# Mutating a helical minibinder against a bacterial four-helix bundle

The target was a bacterial four-helix bundle protein, or possibly one domain of it. The binding site lay mostly on its helices, with contributions from loops and both ends of the chain. The starting design was a three-helix minibinder of 93 residues.

Target sequence: MTLSIEVYRATSRFPVSERYGLTSQVRRAAVSVPSNIAEGFGREDTPDMLRFFRIARGSLFELRTQLLIARKLEFLPADDAPTELIEETDRVLQALIRSLQPDKPRPRHDKHPATTIELEVP

Starting design: MSEEEEEEEEERERALLREILINHVVVEVAGPTLRFVSGDLSEEEYEKIVAKVVKKAVEEAKELGLDPEEVEEKALKKQRKAAESFRRAKRRS

The predicted pose of the binder on its target:
């Protein structure tokens, strides 16, 4: 299933008033994801690959947030195909990034000490 | 707008759509590519998945008025390069 196509379909129902606002932003993020993944695969050196995969992941998170906003504004139904495709794409991106990182410590799943966002709040 | 300017704009649109389709082939097989390079898929299984994804992109190319042979050729080339690059990166990491 093609994420960018499903995003274009989902956003076609957005109000015309959003044509240069949320609709444009969502579509830009959706195109950026596959472009940066493919660009990463075109690189010959691991740091460049990782950089593009991480850029793609950043665009994917941006897309996720924008679709959440669209759902809260009732432009989209609560369950939609683009949201499921985002989560699947993120799982693949995480696996790609992890497979290319040299020696990255793995978090312990039996205990996540206060490493949540609460540690970052002043 | 002149007739020549309209043809240039249409060609730019076709080029963009072609690039989108080709990039989506790489995205759709990214998981299978990781599994293949990691030894979790046989080459036969991997090539069947790639062929199915490319065939879908070729059908979409026809619906969009793009040259399906060009899409097929470029998608396969990009996907093979992606798999090779990823395998080399894995060996060095």
């Amino acid at each position: 299933m093609t994420l960018s196509i499903e995003v274009y379909r989902a956003t076609s129902r957005f109000p015309v008033s959003e044509r240069y606002g949320l609709t444009s932003q969502v579509r830009r993020a959706a195109v950026s994801v596959p472009s940066n993944i493919a660009e990463g695969f075109g690189r010959e050196d691991t740091p460049d690959m990782l950089r593009f995969f991480r850029i793609a992941r950043g665009s994917l998170f941006e897309l996720r947030t924008q679709l959440l906003i669209a759902r809260k504004l009732e432009f989209l139904p609560a369950d939609d195909a683009p949201t499921e495709l985002i989560e699947e794409t993120d799982r693949v991106l995480q696996a790609l990034i992890r497979s290319l990182q040299p020696d990255k410590p793995r978090p312990r799943h039996d205990k996540h000490p206060a490493t949540t966002i609460e540690l970052e709040v002043p | 707008m002149s007739e020549e300017e309209e043809e240039e704009e249409e060609e730019r649109e076709r080029a963009l759509l072609r690039e989108i389709l080709i990039n989506h082939v790489v995205v759709e097989v990214a998981g299978p590519t990781l599994r293949f390079v990691s030894g979790d898929l046989s080459e036969e299984e991997y090539e069947k998945i790639v062929a199915k994804v490319v065939k879908k992109a070729v059908e979409e190319a026809k619906e969009l008025g793009l040259d399906p042979e060009e899409v097929e050729e470029k998608a396969l080339k990009k996907q093979r390069k992606a798999a090779e690059s990823f395998r080399r990166a894995k060996r060095r990491s």

Every structure and binding outcome described here was computed, and nothing was measured experimentally. A script chose the mutations, all in the binder, and each candidate was compared with its parent, the best design up to that point.

## The surface around target Phe41

The first candidate combined Lys78Trp with Ala82Leu and was predicted to bind far more weakly. In the starting design, Ala82 of helix 3 rested against target Phe41, while Lys78 grazed target Ala38. The mutant had no reliable bound arrangement, so its contacts could not be read. Added bulk may have crowded the site, though neither mutation was isolated.

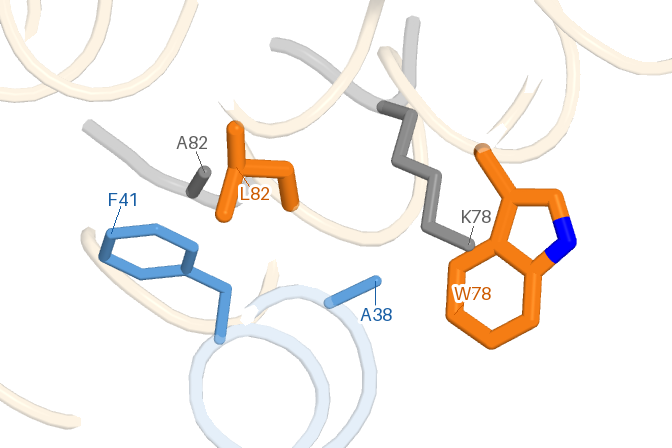
Ala82Leu and Lys78Trp near target Ala38 and Phe41, with old side chains in gray, new ones in orange and target residues in blue. Throughout, dashed lines are the polar contacts of just the one model drawn; the description keeps to bonds found in a majority of the models.

Lys78Tyr with Ala82Trp was expected to give a weaker binder. Trp82 still met target Phe41, but Tyr78 found no consistent partner. On helix 1, His24 lost its packing with target Leu3 and its hydrogen bond to target Ser4, suggesting that the large rings shifted the binder.

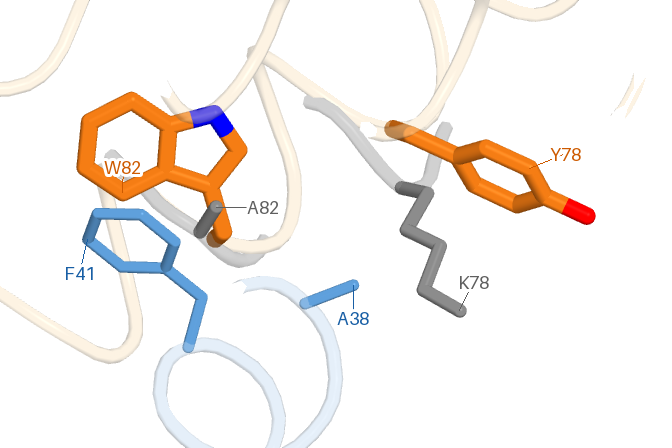
Ala82Trp and Lys78Tyr beside target Ala38 and Phe41.

With Val26Glu, computed binding went down. This helix 1 valine had packed against target Ala38 and Phe41, whereas glutamate kept only Ala38, and His24 lost contacts with target Ser4 and Pro34. A carboxylate is costly to remove from water and probably suited this nonpolar patch poorly.

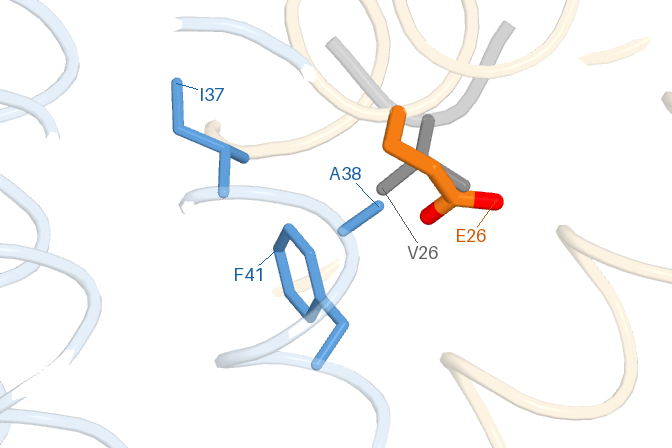
Val26Glu with target Ile37, Ala38 and Phe41.

Ser85Asn was predicted to stabilize the complex and was carried forward. The helix 3 serine had only brushed target Phe41, Arg43 and Met49. Asparagine hydrogen-bonded to the target backbone at Phe41 and Gly42, its longer amide side chain apparently reaching polar groups that serine could not.

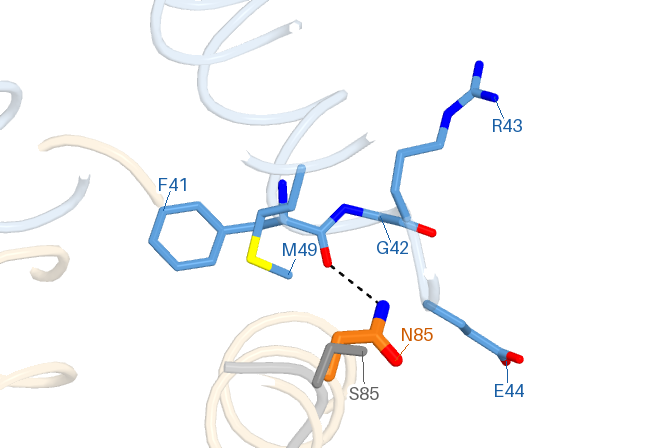
Ser85Asn among target Phe41, Gly42, Arg43, Glu44 and Met49.

## The target's N-terminus and the Ser99 edge

Glu60Tyr, on helix 2, left computed binding about the same, and the parent was retained. A hydrogen bond to target Thr2 gave way to packing against target Ile5. The polar and nonpolar interactions may have been of similar worth.

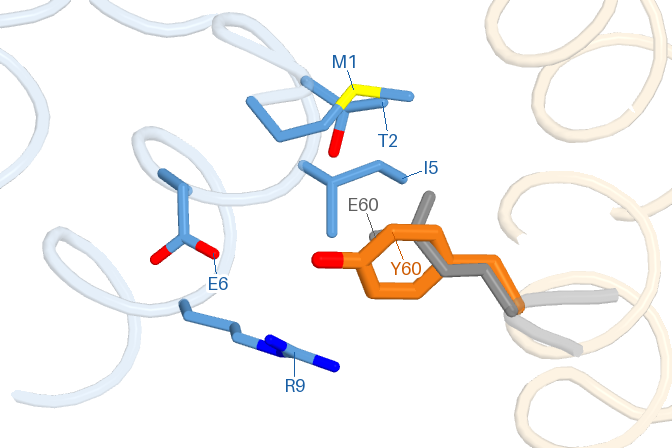
Glu60Tyr near target Met1, Thr2, Ile5, Glu6 and Arg9.

The Glu28Lys candidate was predicted to bind more tightly and became the parent. Glutamate at this helix 1 position had made only glancing contact with target Met1 and Thr2. Lysine both packed against Thr2 and hydrogen-bonded to it, a plausible benefit of a long aliphatic chain ending in a donor group.

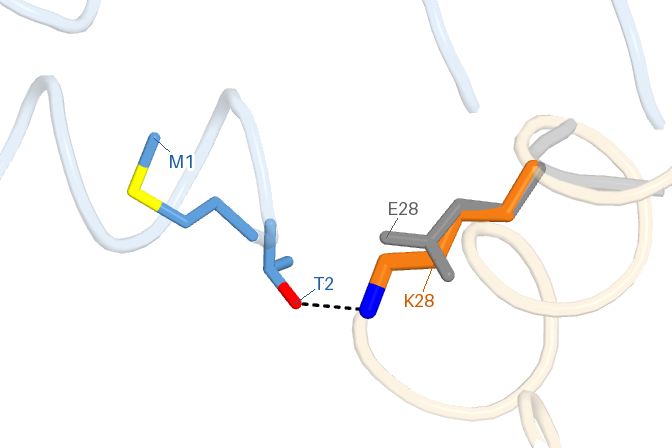
Glu28Lys beside target Met1 and Thr2.

Computed binding fell sharply with Lys90Asp. On helix 3, Lys90 had lain against target Ser99 and Leu100 and hydrogen-bonded to the Ser99 backbone. Aspartate hardly reached either, and binder residues His24, Lys28 and Ser93 also lost contacts. Backbone carbonyls near the end of a helix favor donors and positive charge, which may explain why a short acid was a poor substitute.

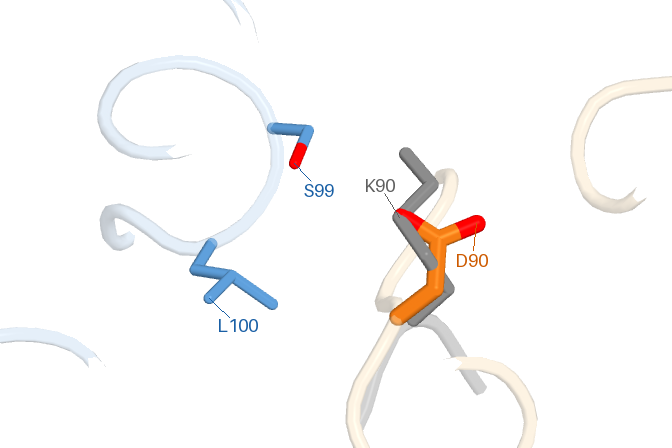
Lys90Asp next to target Ser99 and Leu100.

## Along binder helix 1 and its neighbors

Ile20Ala together with Lys52Arg was expected to make a stronger binder, and both were kept. Neither position made much contact: Ile20 had skimmed target Ser4 and Val31, Ala20 skimmed Ser4 and Pro34, and Arg52 on helix 2 just reached target Val121, where lysine had no steady partner.

Elsewhere, binder Glu13 and Leu17 gained packing on target Tyr8, and binder Leu64 on target Ile5, while His24 and Lys90 lost some packing. The smaller residue 20 may have let helix 1 settle closer, but the mutations were not tested separately.

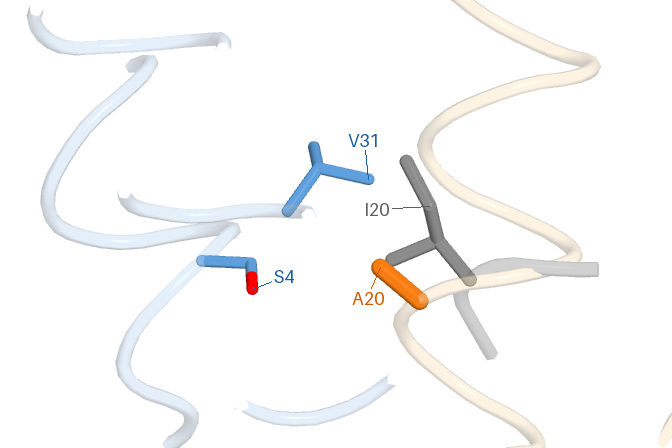
Ile20Ala near target Ser4 and Val31.

Leu17Phe was predicted to destabilize the complex greatly. Leucine had packed on target Tyr8, and phenylalanine touched both Tyr8 and Ile5. However, binder Lys28 lost its packing on target Thr2, and binder Arg92 its hydrogen bond to the target Glu44 backbone. The rigid ring possibly gained local contact at the expense of the overall fit.

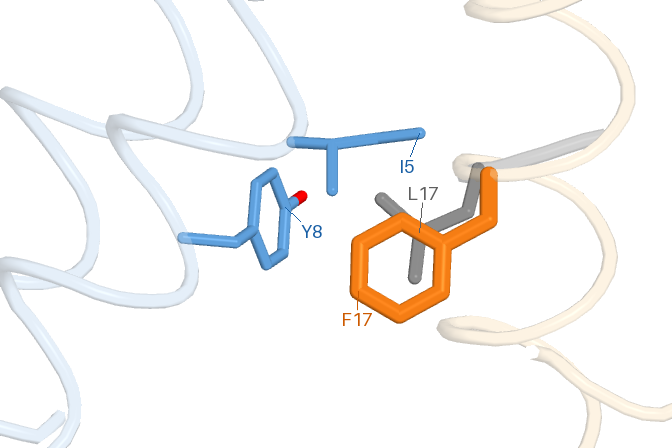
Leu17Phe against target Ile5 and Tyr8.

Leu34Met raised computed binding and was adopted. Leucine had packed on target Ala95 and Ser99, whereas methionine lay on Ala95 and Leu96. A flexible, unbranched side chain may fit this hydrophobic surface better. Still, binder Phe86, Ala89 and Lys90 each lost some packing, so the contacts did not fully explain the gain.

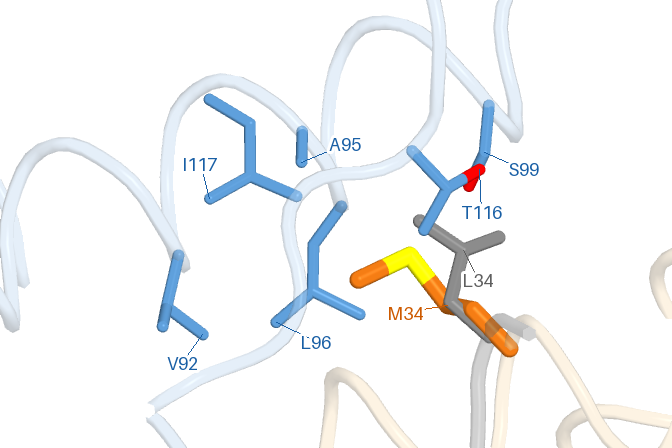
Leu34Met among target Val92, Ala95, Leu96, Ser99, Thr116 and Ile117.

The Val27Ala candidate was expected to be a much weaker binder. Alanine still touched target Pro34 and Ile37, as valine had, but with less nonpolar surface. Binder Glu13, Leu17 and Lys28 lost contacts with target Tyr8, Ile5 and Thr2, respectively, although binder Ala89 regained target Met49. Valine's branched side chain probably helped seat the whole helix.

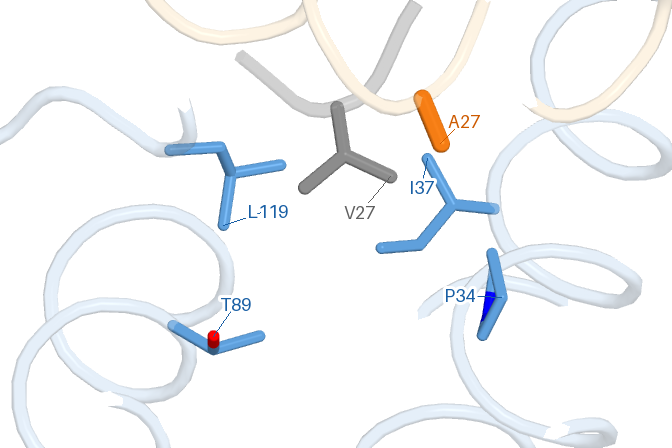
Val27Ala with target Pro34, Ile37, Thr89 and Leu119.

His24Ser with Arg88Lys had essentially no effect on predicted binding and was not kept. Histidine had packed on target Thr2, Leu3 and Pro34 and hydrogen-bonded to target Ser4, while serine made only faint contact. Residue 88 on helix 3 remained at the fringe of target Glu44, and binder Leu17 lost target Ile5. The contacts did not explain why these losses cost so little.

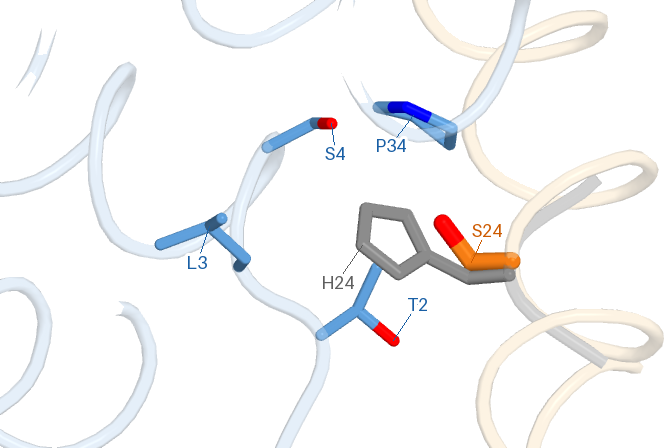
His24Ser near target Thr2, Leu3, Ser4 and Pro34.

When Val27Ala was paired with Ala89Val, computed binding dropped steeply. Ala27 kept target Ile37 but lost Pro34. On helix 3, Val89 packed on target Glu44, Asp45 and Met49, in a region alanine had scarcely reached. Binder residues 21, 23 and 26 gained contacts while 34, 82 and 90 lost some, suggesting a shifted pose. Val27Ala alone had already caused a large predicted loss, making it the likely cause.

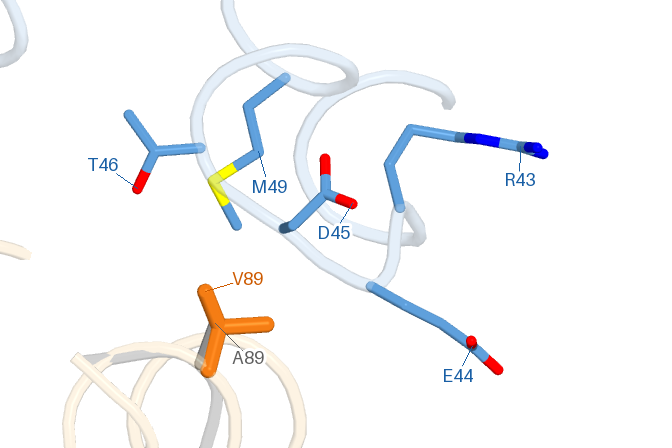
Ala89Val with target Arg43, Glu44, Asp45, Thr46 and Met49, the old binder laid onto the new pose.

## The rim of the interface

Leu21Lys with Lys56Phe was predicted to bind much more weakly. Lys21 on helix 1 formed a hydrogen bond to target Thr2, which leucine had only grazed. On helix 2, Lys56 had packed on target Pro122, but phenylalanine made no lasting target contact. That loss, or the replacement of a hydrophobic leucine with a charge, could have outweighed the new bond.

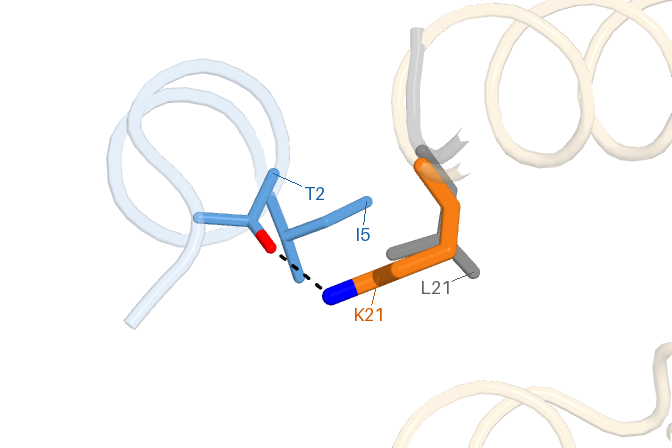
Leu21Lys beside target Thr2 and Ile5.

The reversion Lys28Glu was predicted to destabilize the complex. The packing and hydrogen bond with target Thr2 disappeared, leaving a slight touch on target Met1. This mirrored the earlier result and supported a role for the lysine itself.

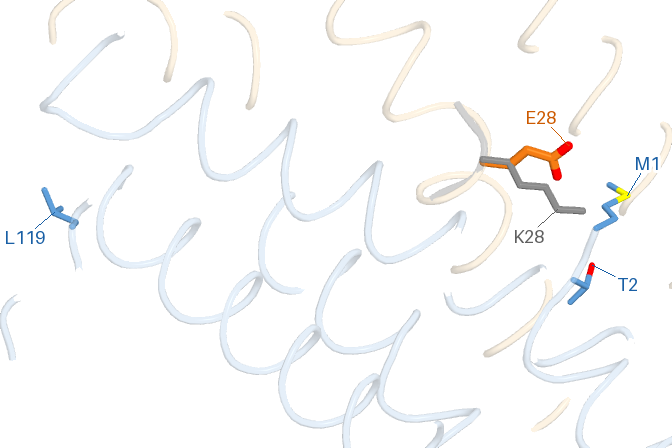
Lys28Glu near target Met1, Thr2 and Leu119.

Combining Leu17Phe with Arg52Leu lowered computed binding. Phe17 contacted target Ile5 and Tyr8, just as leucine did in this parent, and Leu52 lost arginine's marginal contact with target Val121. Binder Leu21 gained packing on target Thr2 and Ile5. The contacts offered no clear explanation, although both candidates carrying Phe17 had fallen behind their parents.

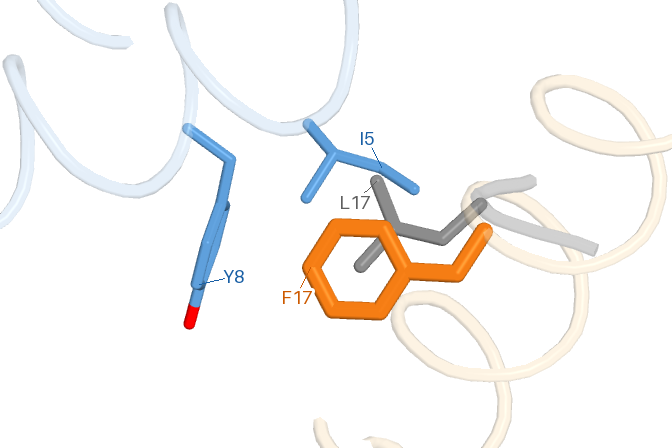
Leu17Phe at target Ile5 and Tyr8.

Ala20Ser with Asn85Val was expected to yield a weaker binder. Ser20 added a hydrogen bond to target Ser4, and binder Leu21 gained target Thr2. Val85 packed on target Phe41 and Met49 but could not replace asparagine's hydrogen bond to the Phe41 backbone, and binder Ala30 lost its Phe41 contact. Losing the amide was a plausible cause, given the earlier Ser85Asn result, but was not isolated.

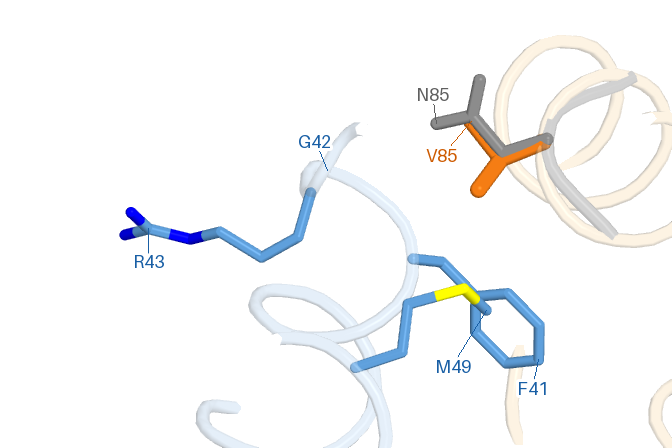
Asn85Val among target Phe41, Gly42, Arg43 and Met49.

Ala89Val alone left predicted binding about level, and the parent stood. Alanine had lightly touched target Thr46, Met49 and Leu100. Valine packed on target Glu44, Asp45, Thr46 and Met49, and binder Phe86 also gained Met49. Extra contact with this partly acidic edge apparently offered little, which further implicated Val27Ala in the earlier pair.

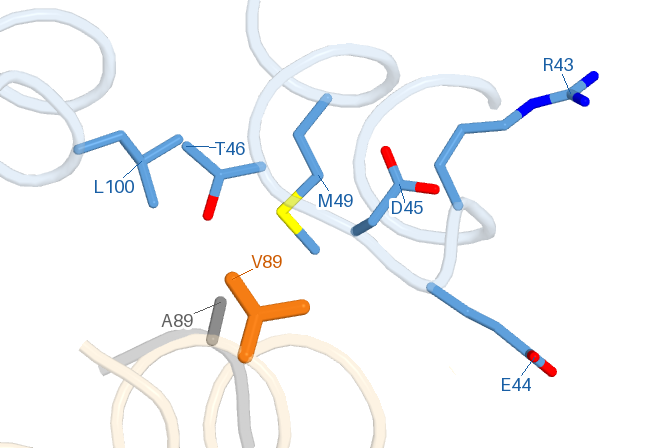
Ala89Val with target Arg43, Glu44, Asp45, Thr46, Met49 and Leu100.

## The interface as a whole

The best design carried Ile20Ala, Glu28Lys, Leu34Met, Lys52Arg and Ser85Asn. It was predicted to bind far more tightly than the starting design, with a confidently modelled interface.

Final design: MSEEEEEEEEERERALLREALINHVVVKVAGPTMRFVSGDLSEEEYEKIVARVVKKAVEEAKELGLDPEEVEEKALKKQRKAAENFRRAKRRS

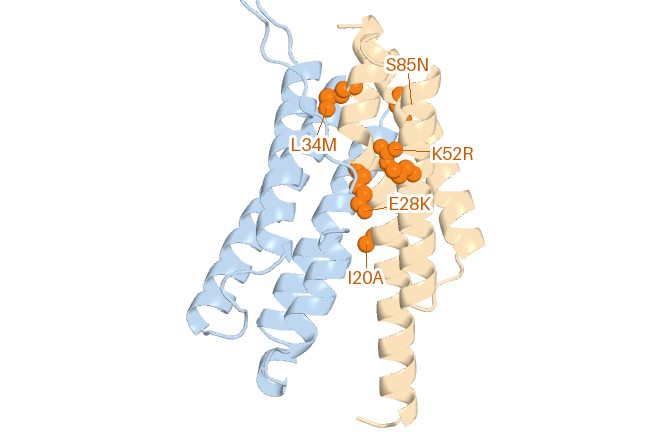
The whole final complex, with the target in pale blue, the binder in pale orange and side chains that differ from the start as orange spheres.

The predictions favored a hydrophobic center, with binder Val27 on target Pro34 and Ile37, Val26 on target Phe41, and Met34 on target Ala95 and Leu96. Binder Ala30, Ala82 and Phe86 also surrounded target Phe41, though none was varied alone. Around this center, the models preferred hydrogen-bond donors with enough reach: Lys28 for target Thr2, Asn85 for the target Phe41 backbone and Lys90 for the target Ser99 backbone. Near target Ile5 and Tyr8 they favored leucine at binder position 17, and alanine at 20 was favored in combination with Arg52.

The predictions argued against acidic residues at binder positions 26, 28 and 90, a smaller residue at 27, phenylalanine at 17, and joint enlargement of 78 and 82. Positions 60 and 89, and the pair 24 and 88, tolerated the substitutions tried. Added contacts alone did not reliably raise computed binding, so the predictions favored side chains that matched their local partners while preserving the fit of the helices.